# Designing a Minibinder for a DUF768 Domain Protein

The target is a DUF768 domain-containing protein from Comamonadaceae.

Target sequence: MSVNFQLDEDEDRDPVGPRPRDPVALFTQAAVDVGLLKQGDKLDQNVIALCMRVVDAAAAIGDQYRIPDMPEDTVGDHIRAELYD

Starting binder, 92 residues: NIFIEFAERIFKLLLEVLEALTSDVKFSPKLQRKLRNFERSVDRLKKSGDKKSAAQIISGIIRLIKELLKIILEAVKEKKRQKKKEEEKNNG

Predicted complex (target, then binder):
Amino acid sequence: MSVNFQLDEDEDRDPVGPRPRDPVALFTQAAVDVGLLKQGDKLDQNVIALCMRVVDAAAAIGDQYRIPDMPEDTVGDHIRAELYD
Amino acid sequence: NIFIEFAERIFKLLLEVLEALTSDVKFSPKLQRKLRNFERSVDRLKKSGDKKSAAQIISGIIRLIKELLKIILEAVKEKKRQKKKEEEKNNG
């Protein structure tokens, strides 16, 4: 009984304002912002994959660096946290 | 400082992706302008890293990555527009 409730809490909770719950929503809004898409249209899977590869590459670069005041996490960890969560 | 290296490598990443997307085509004036603005954003991050809190640095990095994505999506848009023009020529 309780296992399924725990699994769905982060995925099914209501949006907490403008933060995207997944990266596809972020990519879609950016595509609307530049006029590649109209609001309500879906991104092509090839464009989603491109955006994911770019973010992953940027985060991998960031994994080599740390902010002095926050040495436990890499810059890449912050990129993933802000864009994928 | 370390953010100088990060910012320069992010700019290099952007250029590599754009060249992969537009390998046979010169960057449009709109893309060139966006690249110049991105380069200025990189310079701001490099110059102000010591003066900012950790939160301000993270925010600046995230803003830079979002700007990166928008420039890449602009290049995708331009590539689709060019492909459409080629199809119209072939079909006309």
């Amino acid at each position: 009984m309780s296992v399924n409730f725990q699994l769905d809490e982060d995925e099914d909770r209501d949006p907490v304002g403008p933060r995207p719950r997944d990266p596809v929503a972020l990519f879609t809004q950016a595509a609307v912002d530049v006029g590649l898409l109209k609001q309500g249209d879906k991104l092509d899977q090839n464009v989603i994959a491109l955006c994911m590869r770019v973010v992953d590459a940027a985060a991998a670069i960031g994994d080599q660096y740390r902010i002095p005041d926050m040495p436990e996490d890499t810059v890449g960890d912050h990129i993933r946290a802000e864009l994928y969560d | 400082n370390i953010f100088i290296e990060f910012a320069e490598r992010i700019f290099k990443l952007l250029l590599e992706v754009l060249e992969a997307l537009t390998s046979d085509v010169k960057f449009s004036p709109k893309l060139q302008r966006k690249l110049r603005n991105f380069e200025r954003s990189v310079d701001r991050l490099k110059k102000s890293g010591d003066k900012k809190s950790a939160a301000q640095i993270i925010s600046g990095i995230i803003r830079l990555i979002k700007e990166l994505l928008k420039i890449i999506l602009e290049a995708v848009k331009e590539k689709k527009r060019q492909k459409k023009k080629e199809e119209e020529k072939n079909n006309g």

Every structure here, and every effect on binding, comes from a prediction model and not from a laboratory measurement.

## The binder's third helix and the target's H78 region

The first variant carries I10L + I58E + K70I + K77S. In this variant, the interaction with the target is predicted to be weakened, so the starting sequence remains the working design. I58, on the binder's third helix, packs against the target's I67, M70 and H78. E58 keeps only H78, now with a hydrogen bond. At the other changed positions, I70 loses K70's salt bridge with the target's D33, S77 loses K77's hydrogen bond to the backbone of V34, and L10 still rests on A58. One plausible reason for the drop is that a charged side chain replaces a greasy one beside I67 and M70, though four mutations arrived together.

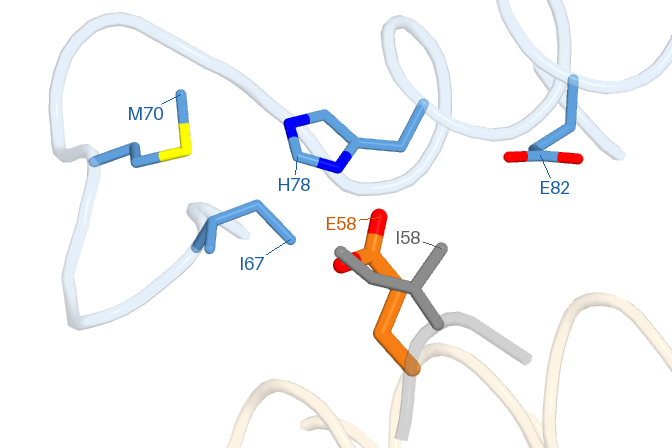
Close-up of I58E, with the old side chain in gray, the new one in orange and the target's I67, M70, H78 and E82 in blue. These views use one predicted model apiece and draw its polar contacts as dashes; a bond that most other predictions lack is treated as absent in the text.

Next comes E5H + I10Y + A54L + I57V. One would expect this variant, compared with the working design, to bind the target much more weakly, and it is set aside. A54 is a small residue on helix 3 that touches the target's M70; L54 turns to I67 instead. Nearby, the unchanged I58 loses both I67 and M70. On helix 1, H5 still packs on Y65 but without E5's hydrogen bond, while Y10 stays on A58. The larger side chain at 54 may crowd its neighbor I58, but the other mutations could contribute just as well.

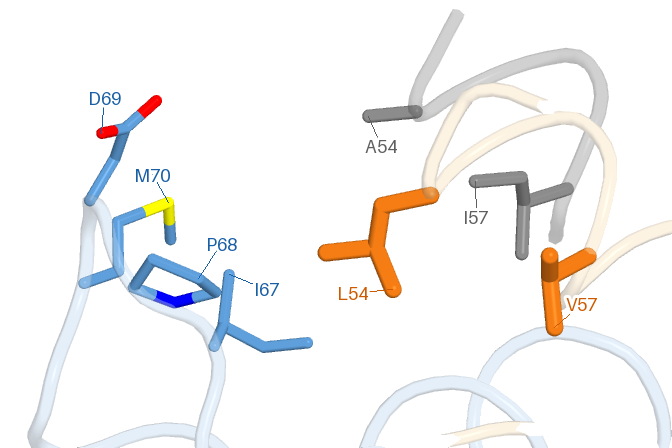
Close-up of A54L and I57V beside the target's I67, P68, D69 and M70.

Then L68M + K80E. Honestly, this mutant looks like a wash in the predictions, and the working design does not change. L68 sits on helix 3 against the target's V54, and M68 makes the same contact. K80, near the end of that helix, only grazes L36, and so does E80. Leucine and methionine are both flexible and hydrophobic, which probably explains why the swap at 68 costs so little.

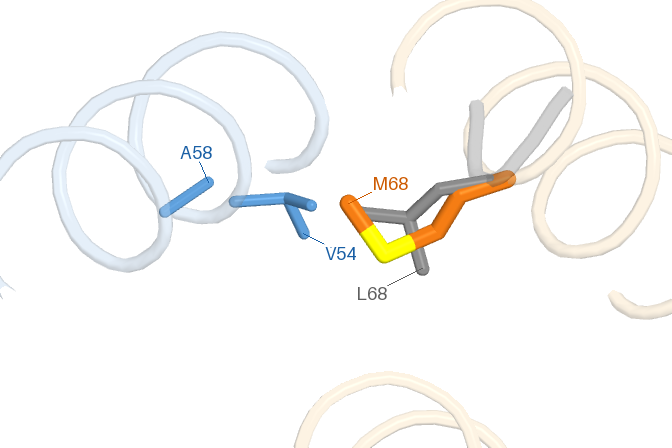
Close-up of L68M beside the target's V54 and A58.

## The pocket around A30, A31 and C51

The next set is R9L + I10T + K70M + L73I. Modelled scoring of this set against the target places it far below the working design, which is kept. L73, in the middle of the helix 3 interface, packs on the target's A30, A31, L36 and C51. I73 keeps all four and adds F27 and V34, so the contact list alone shows no damage there. M70 holds its packing on A30, D33 and V34 but gives up the salt bridge. On helix 1, L9 loses R9's hydrogen bonds to Q64 and Y65, and T10 slips off A58. The lost polar contacts at position 9 may be part of the cost, but nothing here isolates them.

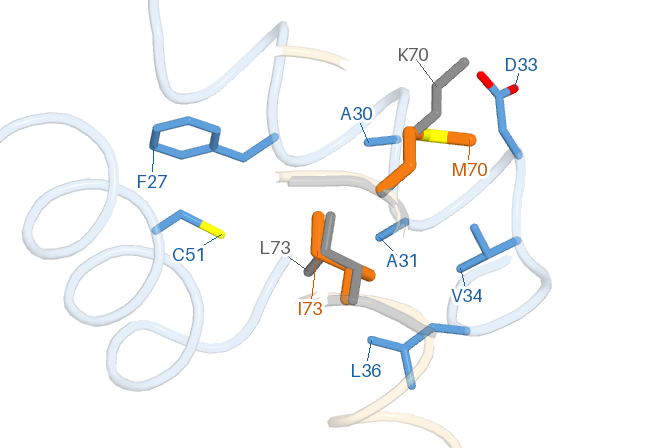
Close-up of L73I and K70M beside the target's F27, A30, A31, D33, V34, L36 and C51.

Change: L13V + I58L + L68Y + K70H. Predicted effect on the binder's hold on the target: looser, so the working design stands. H70 still packs on A30, D33 and V34 and swaps the lysine's salt bridge for a hydrogen bond to D33. Y68 remains on V54, and L58 trades M70 for V75. The clearest loss is on helix 1, where L13 packs on the target's A57, A58 and I61 while V13 only brushes I61. Valine is shorter than leucine, so it may simply not reach, although the mutations cannot be judged separately.

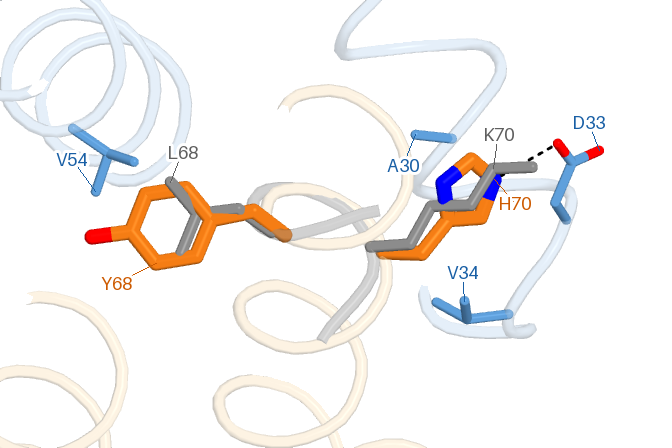
Close-up of K70H and L68Y beside the target's A30, D33, V34 and V54.

## The aromatic anchor on helix 1

F6K + L69I is a smaller set. In this variant, the interaction with the target is predicted to be greatly weakened, and neither mutation is kept. F6 is buried among the target's I61, G62, Y65, V75 and I79; K6 retains only Y65. Across the interface on helix 3, L69 packs on F27, C51, V54 and V55, while I69 holds just F27. Putting a charged lysine where an aromatic ring filled a hydrophobic pocket is a likely cause, with the thinner packing at 69 as a possible partner.

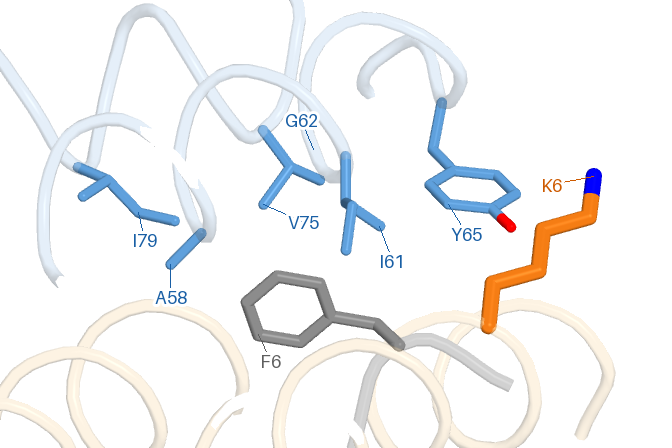
Close-up of F6K beside the target's A58, I61, G62, Y65, V75 and I79.

## Charge and grease along helix 3

For I57R + K70I, one would expect the variant, compared with the working design, to bind the target about as tightly, so it brings no predicted gain and is not carried forward. I57 barely meets the target's I67, and R57 has no lasting contact at all. I70 keeps its packing on A30 and V34 but loses D33 and the salt bridge. Hydrophobic packing may make up for the missing charge pair, which suggests that the salt bridge is useful but not essential.

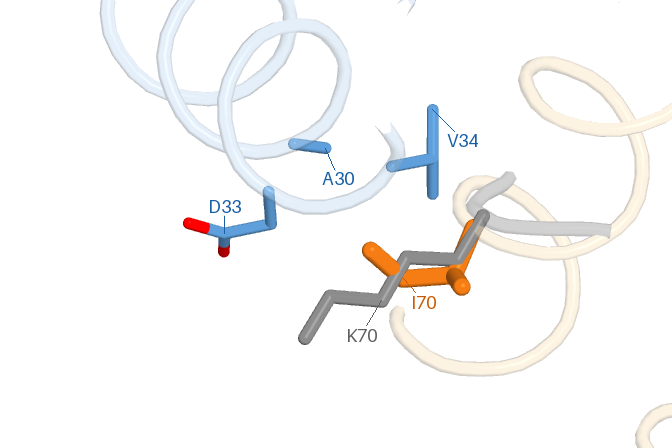
Close-up of K70I beside the target's A30, D33 and V34.

L73G + K80F returns to the A30 pocket. Honestly, this mutant looks like a large step backward by prediction, and the working design stays. The model does not settle on a placement for the altered binder, so there are no new contacts to compare. Glycine has no side chain to fill the space that L73 occupies between A30, A31, L36 and C51, and it also tends to loosen helices, so it is a reasonable suspect.

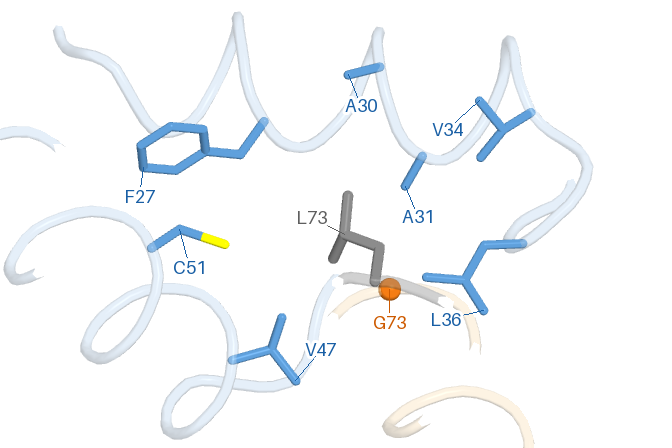
Close-up of L73G beside the target's F27, A30, A31, V34, L36, V47 and C51.

The following set is F3A + E5K + L73V + K80S. Computed scoring against the target places it far below the working design, which is unchanged. V73 still packs on A31 and L36 and picks up V34, but it loses A30 and C51. On helix 1, F3 packs on the target's I67 and P68, whereas A3 has no steady contact; K5 keeps its packing on Y65 without the hydrogen bond. Two hydrophobic side chains shrink at once, which could leave both ends of the interface underfilled.

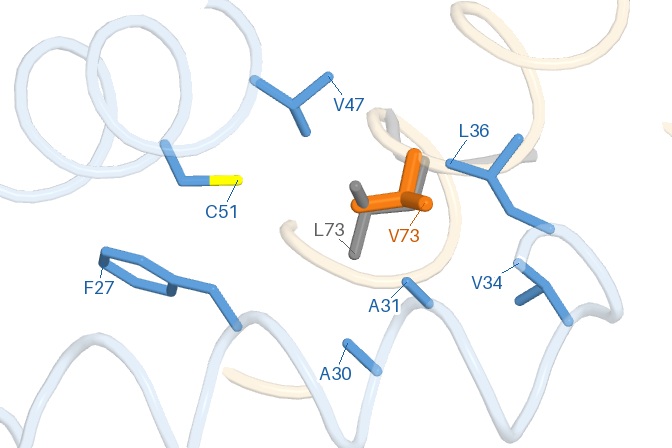
Close-up of L73V beside the target's F27, A30, A31, V34, L36, V47 and C51.

## The target's L36 and D44 loops

Change: E5P + K77F. Predicted effect on the binder's hold on the target: looser, so it is dropped. K77 packs on the target's G35 and L36, and its side chain hydrogen-bonds to the backbone of V34. F77 gives up that bond but gains L37 and L43, and the unchanged K80 now forms a salt bridge with D44. P5 still packs on Y65 without E5's hydrogen bond. With several contacts gained, the list does not really explain the decline.

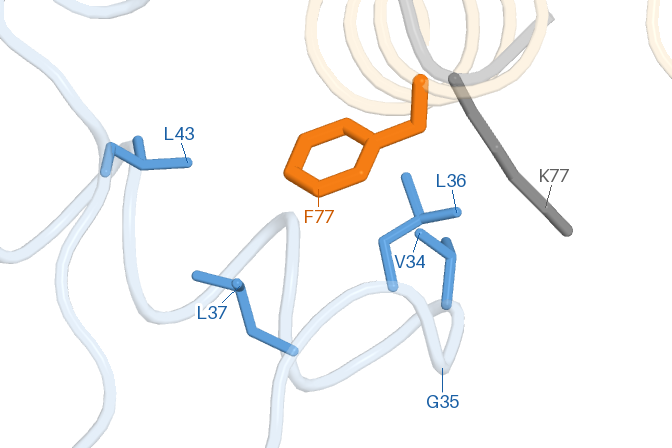
Close-up of K77F beside the target's V34, G35, L36, L37 and L43.

With F3D + R9S + L69W + L73I, the interaction with the target is predicted to be greatly weakened, and the working design remains. No trustworthy arrangement emerges, so the fate of each contact is unknown. In the working design, L69 fits among F27, C51, V54 and V55. Tryptophan is much bulkier and may not fit there, but D3 and S9 also replace side chains that touch the target.

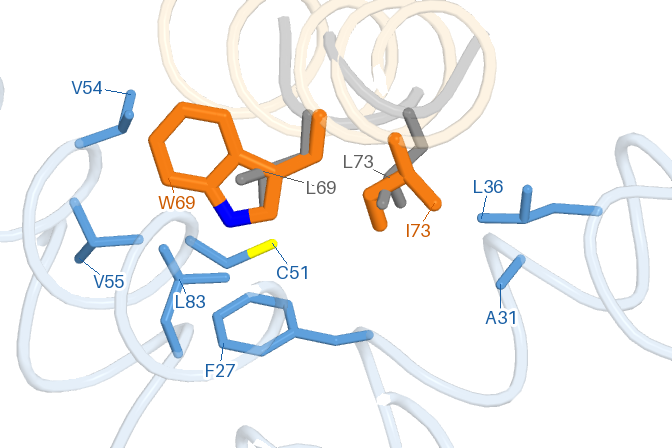
Close-up of L73I and L69W beside the target's F27, A31, L36, C51, V54, V55 and L83.

A54R + I57T + L68F + K77E comes next. One would expect this variant, compared with the working design, to bind the target far more weakly, and it is discarded. R54 gains a salt bridge with D69 and packs on I67, and F68 stays on V54. E77, however, keeps only L36, without K77's bond to the V34 backbone, and the unchanged I61 loses V75 and I79. The added charge pair evidently does not offset the rest; the lost packing at I61 may matter, though its cause is unclear.

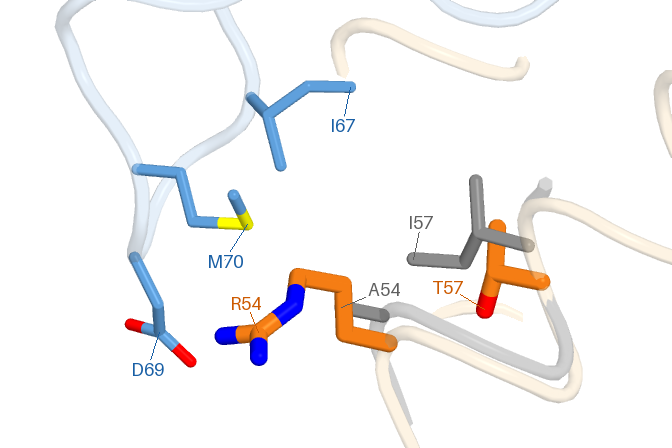
Close-up of A54R and I57T beside the target's I67, D69 and M70.

The next variant is E5P + K80R. Honestly, this mutant looks like an improvement in the predictions, and both mutations enter the working design. P5 still packs on the target's Y65, again without the hydrogen bond. At the far end of the interface, K80 only grazed L36, while R80 forms a salt bridge with D44. That new pairing of opposite charges is the likeliest source of the gain, although E5P came along with it.

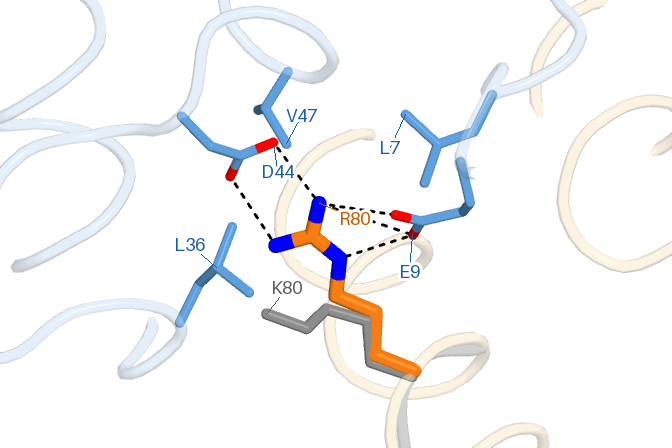
Close-up of K80R, with the old binder laid onto the new pose, beside the target's L7, E9, L36, D44 and V47.

## Back to the core, and the D69 loop

On this updated design, the next set is A54M + I58E + I61V + L73D. Modelled scoring against the target places it far below the working design, which is kept. The binder's placement is too uncertain to read contacts from. Aspartate at 73 would set a negative charge in a pocket lined by A30, A31, L36 and C51, and E58 would add another beside I67, so unfavorable burial of charge is a fair guess.

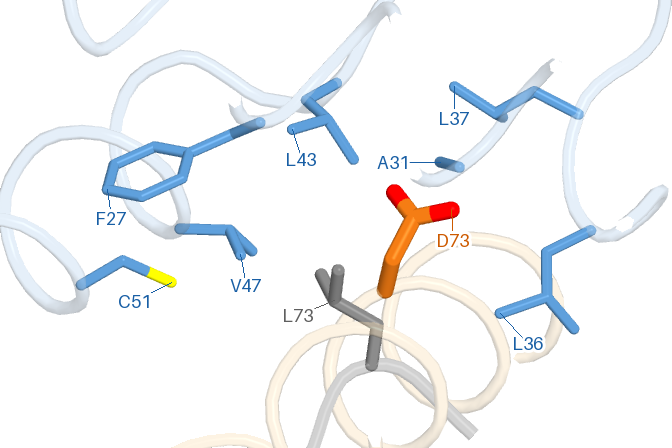
Close-up of L73D beside the target's F27, A31, L36, L37, L43, V47 and C51.

Change: V17F + L69F + L73I + R80Q. Predicted effect on the binder's hold on the target: much looser, so the working design holds. Again the prediction offers no dependable pose. V17 packs on V54 from helix 1, and L69 meets the same residue from helix 3. Two larger aromatic rings at these positions may overfill that space, while Q80 has no charge to pair with D44.

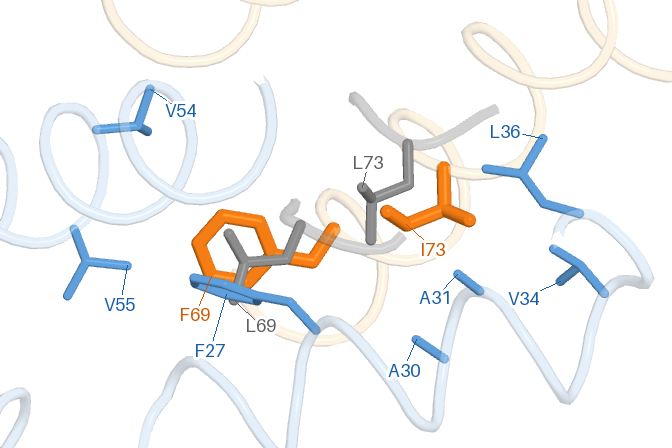
Close-up of L73I and L69F beside the target's F27, A30, A31, V34, L36, V54 and V55.

The last set is I10L + A54D + I72V + K89A. In this variant, the interaction with the target is predicted to be strengthened, and all four mutations are carried forward. A54 touched M70; D54 packs on I67, P68 and D69, and its side chain hydrogen-bonds to the backbone of D69. It also sits near D69's own negative charge, an apparent drawback. L10 remains on A58, V72 keeps L50 but loses V54, and position 89 has no steady contact before or after. The polar link at 54 may outweigh the repulsion, but the set does not prove it.

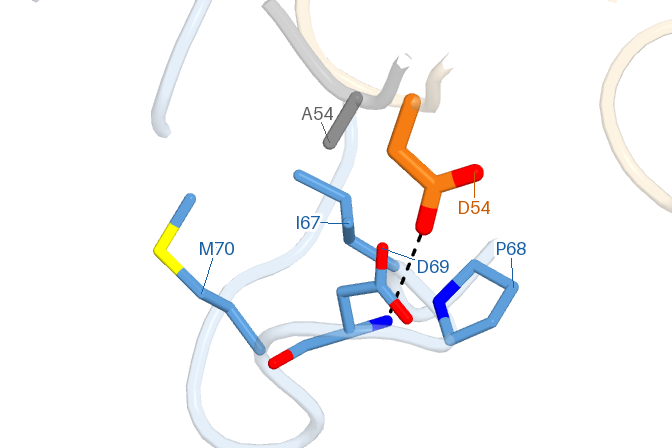
Close-up of A54D beside the target's I67, P68, D69 and M70.

This last variant is the best design overall by prediction.

Final binder: NIFIPFAERLFKLLLEVLEALTSDVKFSPKLQRKLRNFERSVDRLKKSGDKKSDAQIISGIIRLIKELLKIVLEAVKEKRRQKKKEEEANNG

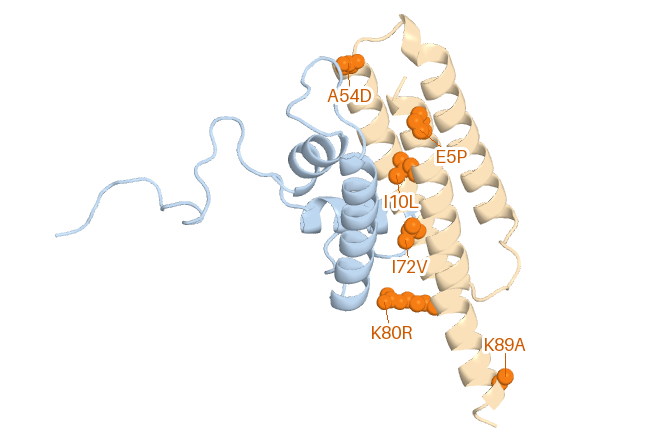
The whole final complex, with the target in pale blue, the binder in pale orange and the side chains that differ from the start shown as orange spheres.

## What this target wants from a binder

The predictions favor a hydrophobic core on two helices. On helix 3, L73 and L69 fill the space around A30, A31, C51 and V54. Every set that replaced either leucine, whether with a smaller, branched, bulkier or charged residue, fell far behind, though always alongside other mutations. On helix 1, F6 supplies an aromatic ring for the I61, Y65 and I79 pocket, where lysine fared badly. Leucine at 13 and isoleucine at 58 also look worth keeping, and position 10 seems to accept leucine as well as isoleucine.

Around that core, polar residues do best where they have a clear partner. R9 reaches Q64 and Y65, and K77 reaches the V34 backbone; sets that changed either one lost ground. Arginine at 80 can pair with D44, and aspartate at 54 can bond to the D69 backbone, each seen in a set that improved. K70's salt bridge with D33 appears more negotiable, since isoleucine there was tolerated in one pairing.

What to avoid, on this evidence, is charge facing the hydrophobic pockets, or a change of size at the central leucines. A new contact is no guarantee either: arginine at 54 gained a salt bridge and phenylalanine at 77 gained packing, yet both belonged to sets predicted to bind more weakly.